# Recognizing a sulfurtransferase with a helical minibinder

A phenylalanine projects from a helix of this Hyphomicrobiales sulfurtransferase, offering its aromatic ring to a binding partner. Nearby lie a largely nonpolar loop and a group of arginines. The partner here is a 93-residue minibinder. All structures and binding effects described are computed predictions, not experimental measurements.

Target sequence: MGGSGTSKHPALIQGQPPEDYAGDVTVDEAWRVLLEDKDSVLIDVRTNAEWSFVGVPDTSALGKELFCIEWQTFPTMNVNEEFTATVAQAVKEAGVSEDANLFFLCRSGVRSRSAAVAMTAVGFKAAHNIAGGFEGDLDEERHRGRSNGWKAAGLPWRQN

Starting binder: SLLQFLLRILLALAVSLKRDDNPPEATLKTYRAQLRIIKRELPKVEKQMLREAGGDRAERARLKFYFSFADDTIDAMIAFINERIARIRRARQ

This is the structural model for those sequences.
Amino acid sequence: MGGSGTSKHPALIQGQPPEDYAGDVTVDEAWRVLLEDKDSVLIDVRTNAEWSFVGVPDTSALGKELFCIEWQTFPTMNVNEEFTATVAQAVKEAGVSEDANLFFLCRSGVRSRSAAVAMTAVGFKAAHNIAGGFEGDLDEERHRGRSNGWKAAGLPWRQN
Amino acid sequence: SLLQFLLRILLALAVSLKRDDNPPEATLKTYRAQLRIIKRELPKVEKQMLREAGGDRAERARLKFYFSFADDTIDAMIAFINERIARIRRARQ
């Protein structure tokens, strides 16, 4: 088990923060902190196509808006050169400081780790990656959502 | 290239699905058929591009990620269409 988390300090899978971002959290730990820390923010960095066709976290029980800012853009999957500026502006407009807990979510945890590293490089002190992402890793039958991730944990989500 | 052509079709289908609020079942079936064609062709394009990349590990990794993501996106779009068709059919009961 990772270290014990508090409302302001998430328990990290790594136990201690790595050098280049604030660390990985489980989906359940991210949910706990989002619920308990009113300044914390959930940022979905998947593509617009994924939001439209796969679905999104439902943050209504948290009383928070979901921030949706692509790390890579569909269909070319080029890195969004405006990502850090866009996140920083959205957080500032929400009245949230650079010290606030940010939780980055993607499909399975890869893009969101890159996003957390990028935001740390521009001064965000608590940019975390949500391990397992929204859909999770492929299982032995090549299905997502059965081994890890937001859906497998039974956290709220919706489709349009 | 063939890849660029398939990507343009895929983008057009995604835009059409997002924009069209209540497409008839026949239109949804047409979109699905086109997605299935793209899904069938992508592994052929991937194989060709991997041959051209040769032993360049970084390029091969980029290609594998890209084609895996495209394949997953097509599956999500087909699943979305299937659910919309199911809703239409339930509403006709």

The projecting residue is target F53, and binder helices 1 and 3 both rest against it. They also meet the target loop carrying F74, P75 and M77, while binder D72 forms salt bridges with target R107 and R144. Each mutant makes one substitution in the template, meaning the best design so far, and is compared with it.

## The target's loop proline and helical phenylalanine

The first mutant, L7→W, changes a helix 1 leucine that lies against target P75. Placed in the template, it shifts predicted binding very unfavorably. The complex cannot be modelled with confidence, so the new contacts are unknown, though the indole may be too bulky for this spot. L7 stays.

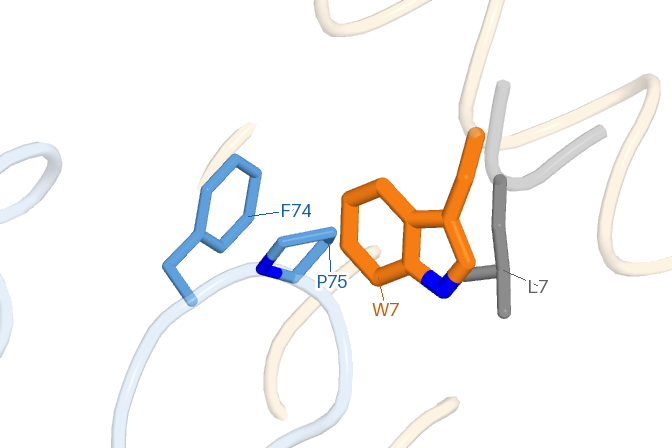
Binder L7→W beside target F74 and P75, with the old side chain gray, the new one orange and target residues blue. The close-ups each come from a single predicted structure, whose polar contacts are dashed; the text goes by what most predictions agree on, which may be fewer bonds.

On helix 3, M77→I replaces the binder methionine that touches target F53. The substitution is expected to leave the binder holding less tightly, and it is set aside. No reliable pose emerges. A flexible, unbranched methionine may fit around the ring in a way that β-branched isoleucine cannot.

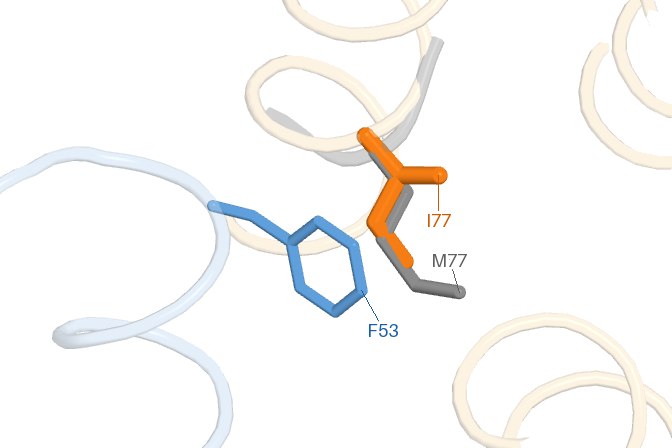
Binder M77→I beside target F53.

Binder F80, a turn farther along, also meets target F53, and F80→L trades its ring for an aliphatic branch. The predicted direction for binding is steeply downward. The binder's placement is too uncertain for contacts to explain the loss, and F80 stays.

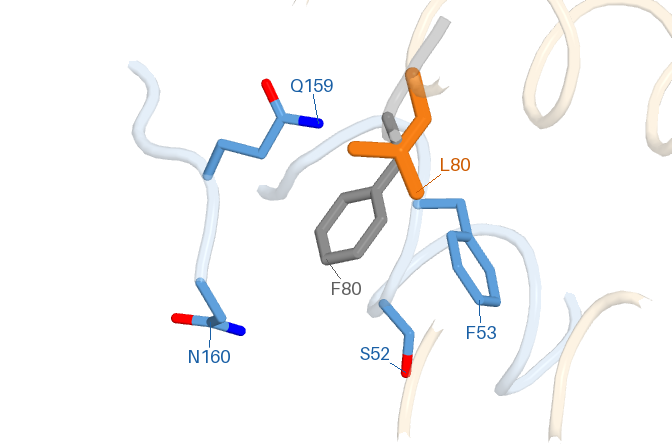
Binder F80→L with target S52, F53, Q159 and N160.

F80→Q puts a polar amide in place of the same ring against target F53. In the template, it shifts computed binding very unfavorably and is dropped. Again there is no dependable pose. Lost nonpolar contact could contribute, but the cause remains open.

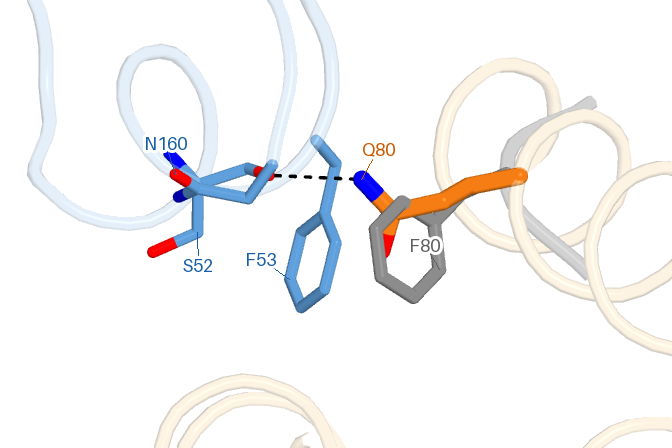
Binder F80→Q with target S52, F53 and N160.

## The middle of the interface

F69→L alters a helix 3 residue that sits against target T47, E50 and M77. The prediction is that it leaves the binder gripping far more tightly, and this mutant becomes the template. The leucine keeps target M77 and now meets R107 and R111. Elsewhere, binder F65 gains target V110 and R111, and binder A76 reaches target F53. The smaller side chain plausibly lets helix 3 settle more closely along its length.

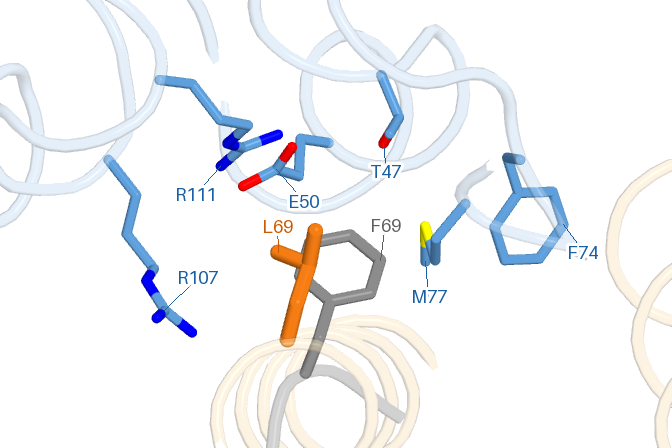
Binder F69→L among target T47, E50, F74, M77, R107 and R111.

L10→G removes a helix 1 side chain that covers target F74. Predicted binding heads sharply downward, so L10 is retained. The glycine only grazes target F53. Binder L13 gains target F53 and binder L69 gains target E50, but binder L11 loses the target's F74 and P75, and binder A14 its F53. Helix 1 appears to slip without the leucine, and glycine may also destabilize it.

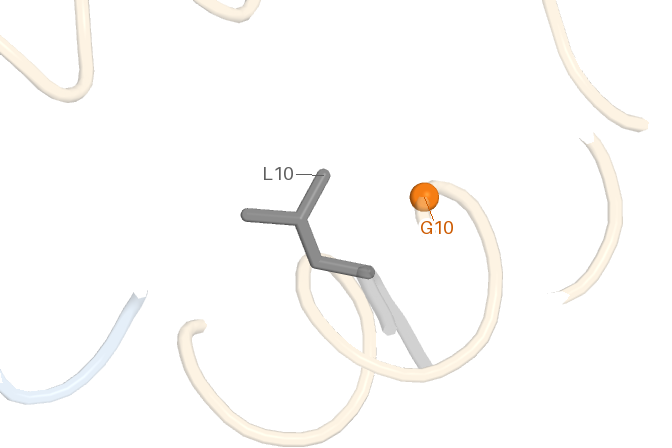
Binder L10→G, with the old binder laid onto the new pose.

## Beside the end of the target chain

F80→V shortens a binder side chain that, in this template, touches target F53 and N160. The substitution leaves predicted binding about where it was and is not adopted. Valine keeps the F53 contact, while binder Y66 gains a hydrogen bond to the target P75 backbone and binder L69 meets target E50. A ring thus seems dispensable here. Leucine and glutamine were placed in a different template, so their contrast with valine may reflect the background as much as the side chain.

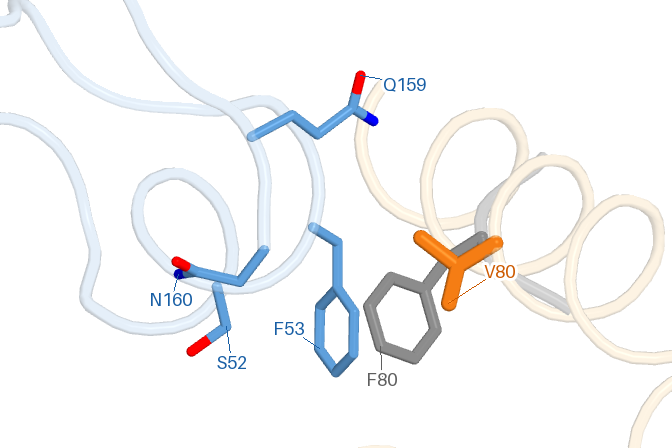
Binder F80→V with target S52, F53, Q159 and N160.

E83→R reverses the charge of a helix 3 residue that has no steady contact with the target. It is expected to leave the binder attached more tightly, and it joins the template. The arginine lies along target Q159 and hydrogen-bonds to the backbone of N160. Binder Y66 gains a bond to the target P75 backbone, while binder A14 loses target F74. Arginine's reach, and its ability to donate hydrogen bonds where glutamate cannot, probably extend the interface.

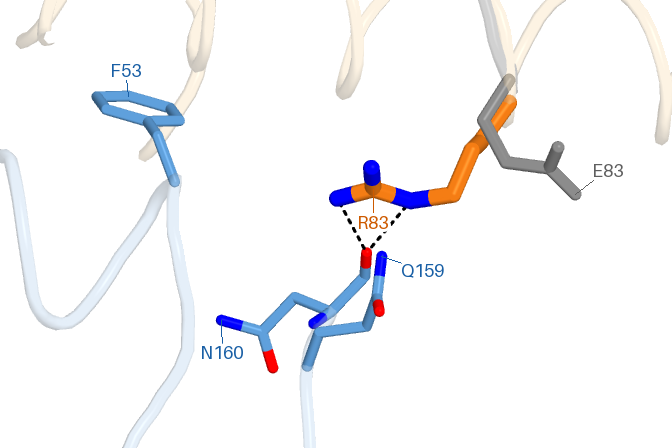
Binder E83→R with target F53, Q159 and N160.

## The target's arginines and neighboring loop

S68→G removes the side chain of a helix 3 serine that hydrogen-bonds to target R107 through both hydroxyl and backbone. The computed direction for binding is downward, and S68 stays. Glycine makes only faint contact with R107. The lost bonds are the likely cost, perhaps compounded by a more flexible helix.

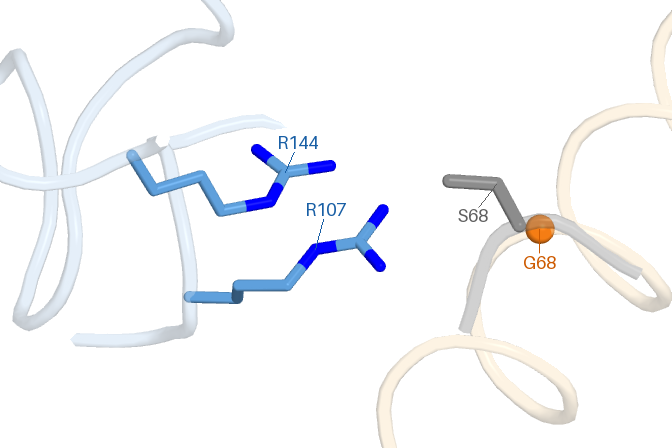
Binder S68→G beside target R107 and R144.

L10→F enlarges the binder leucine resting on target F74. Introduced into the template, it shifts predicted binding unfavorably and is not kept. The ring reaches target A49, F53 and F74, and binder L3, L6 and L13 pick up contacts. However, binder L11 leaves target P75, binder A14 leaves target F53, and binder K18 loses its hydrogen bond to target N48. The extra bulk seems to push helix 1 into a poorer position.

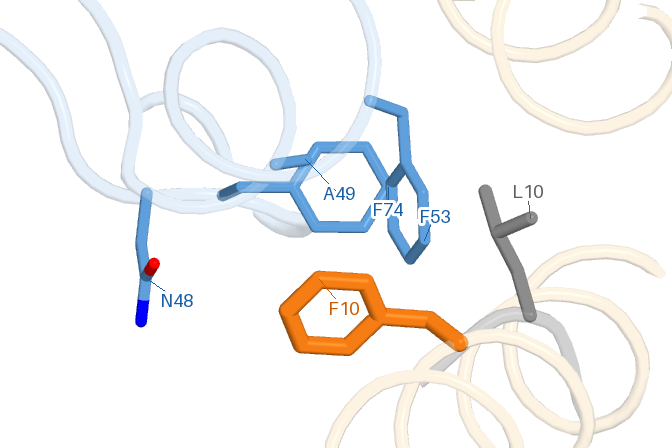
Binder L10→F with target N48, A49, F53 and F74, the old binder laid onto the new pose.

F65→Y adds a hydroxyl to a helix 3 ring that leans on target R111. By prediction, the binder holds about as tightly as before, and F65 remains. Tyrosine contacts target V110 and R111 and hydrogen-bonds to the latter, while binder A14 regains target F74. The new bond may merely repay the cost of taking its partners away from water.

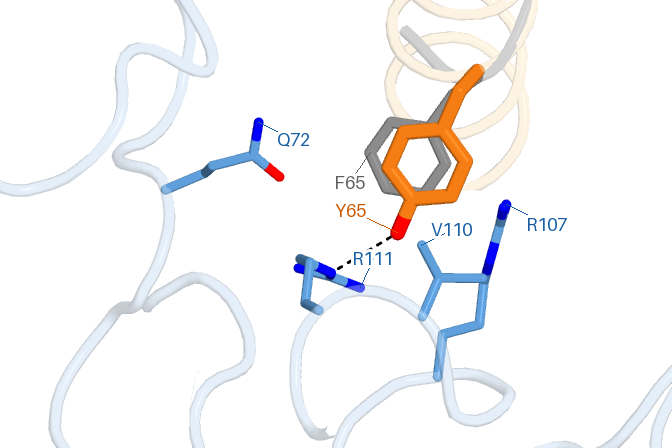
Binder F65→Y with target Q72, R107, V110 and R111.

L11→F exchanges a helix 1 leucine touching target P75 for an aromatic residue. Modelled binding moves in no clear direction, so the template is unchanged. The ring spans target F74 and P75, and binder A14 also meets F74. Either nonpolar side chain apparently covers this part of the loop adequately.

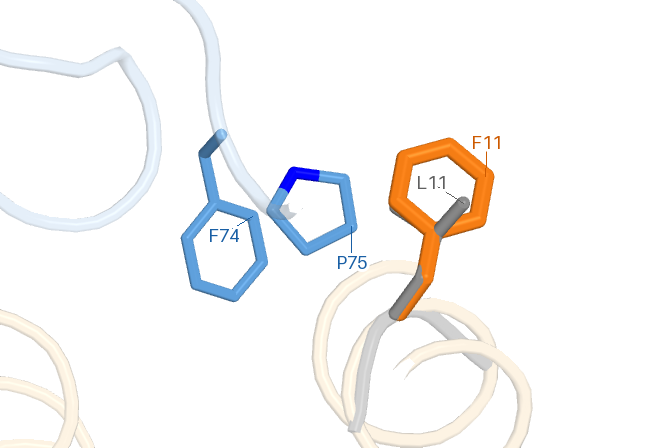
Binder L11→F beside target F74 and P75.

Y66→N replaces a helix 3 tyrosine that lies against target T76 and M77 and hydrogen-bonds to the P75 backbone. Placed in the template, it shifts predicted binding favorably and is carried forward. Asparagine keeps target M77 and hydrogen-bonds to target Q72, and binder A14 regains target F74. A compact amide may suit this polar edge of the loop better than a long aromatic side chain.

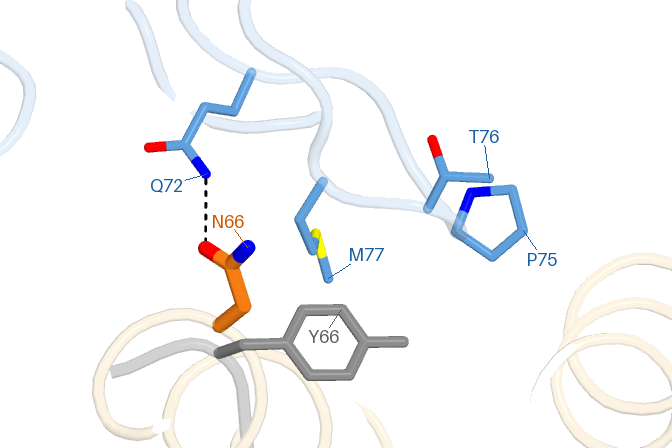
Binder Y66→N with target Q72, P75, T76 and M77.

F65→P changes the binder ring that now covers target V110 and R111. The mutant is expected to bind less tightly and is set aside. Proline just brushes target Q72, and target R107 loses both its hydrogen bond with binder S68 and its contact with binder L69. Proline lacks both a broad face and a backbone NH, so it probably gives up surface while disturbing the helix.

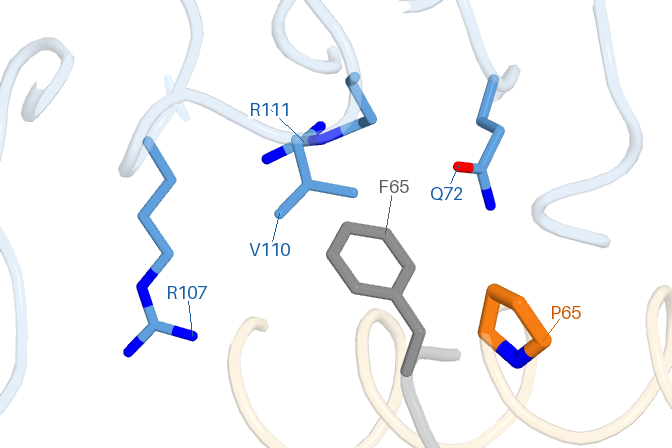
Binder F65→P with target Q72, R107, V110 and R111.

F65→W puts a larger ring system in place of the same phenylalanine over target V110 and R111. The predicted trend in binding is downward, and F65 stays. Tryptophan retains both contacts and adds a hydrogen bond to target Q72, so the contacts do not explain the result. Accommodating the indole may involve some strain.

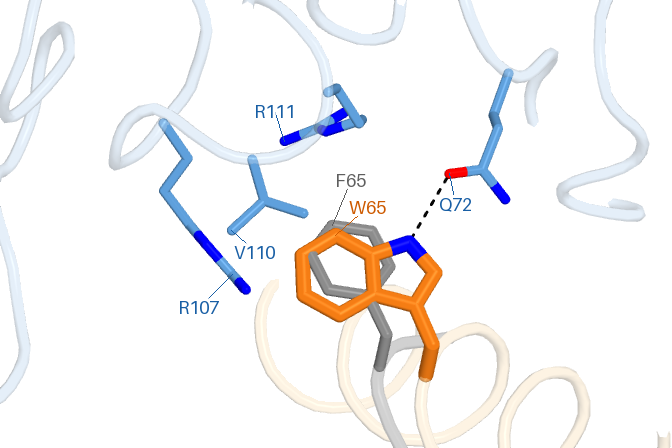
Binder F65→W with target Q72, R107, V110 and R111.

## The flanks of target F53

L17→G strips away a helix 1 side chain that borders target F53. In the template, it shifts computed binding unfavorably, and L17 is kept. Glycine scarcely reaches target N160. Binder L3 and L6 move onto the target loop as binder L11 comes off it, and binder A14 loses target F53. As at position 10, removing a leucine appears to let helix 1 slide.

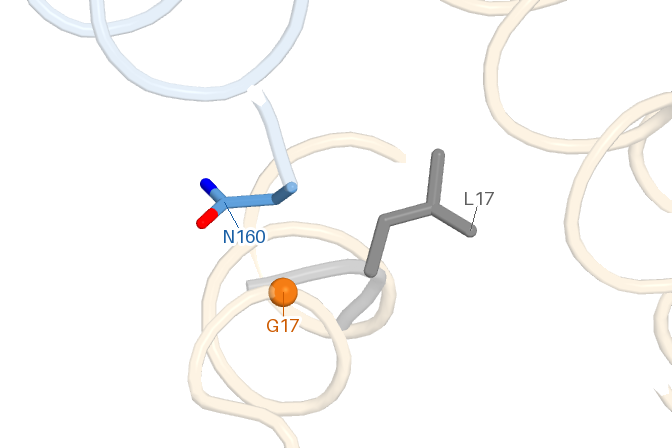
Binder L17→G near target N160, with the old binder laid onto the new pose.

F80→V returns in the template that now carries N66 and R83, where binder F80 still touches target F53 and N160. It is predicted to leave the binder holding about as tightly, and F80 remains. Valine keeps target F53 and gives up N160, suggesting that the ring's extra reach adds little here.

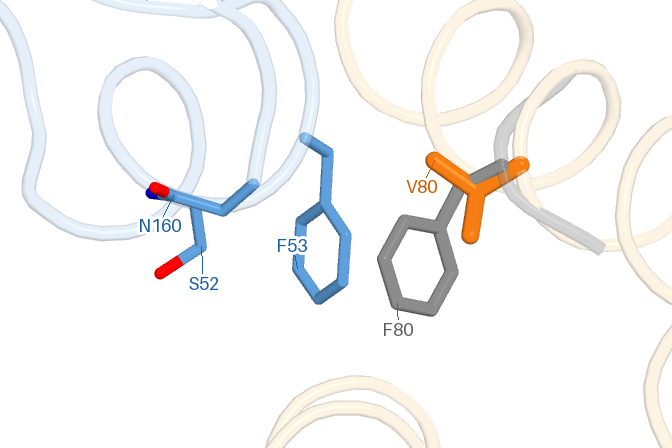
Binder F80→V with target S52, F53 and N160.

## The whole interface

The best design combines F69→L, E83→R and Y66→N. Its predicted binding is far better than that of the starting binder, and its interface is modelled with confidence.

Final binder: SLLQFLLRILLALAVSLKRDDNPPEATLKTYRAQLRIIKRELPKVEKQMLREAGGDRAERARLKFNFSLADDTIDAMIAFINRRIARIRRARQ

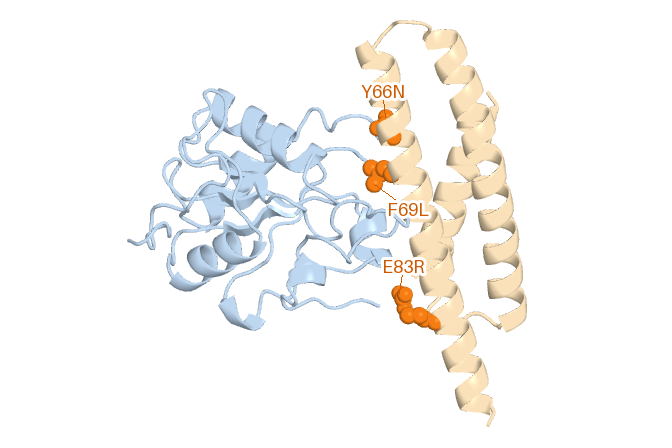
The final complex, with the target pale blue, the binder pale orange and side chains that differ from the start as orange spheres.

The predictions favor a nonpolar face of moderately sized side chains around target F53, F74 and P75. Binder helix 1 supplies L7, L10, L11, A14 and L17, and helix 3 adds T73, A76, M77 and F80. Position 11 also accepts phenylalanine, and position 80 accepts valine in templates carrying L69. Toward the target's arginines, leucine is strongly preferred to phenylalanine at binder position 69, with phenylalanine or tyrosine at 65.

Around this face, the predictions favor polar side chains matched to their partners: binder S68 with target R107, binder N66 with target Q72, and binder R83 with the target N160 backbone. Binder D72 pairs with target R107 and R144, and binder K18 with target N48, although no mutant tests either residue.

The choices to avoid in the binder are glycine at 10, 17 or 68, proline at 65, tryptophan at 7 or 65, and phenylalanine at 10. Isoleucine at 77 and leucine or glutamine at 80 are also disfavored, at least in the starting design.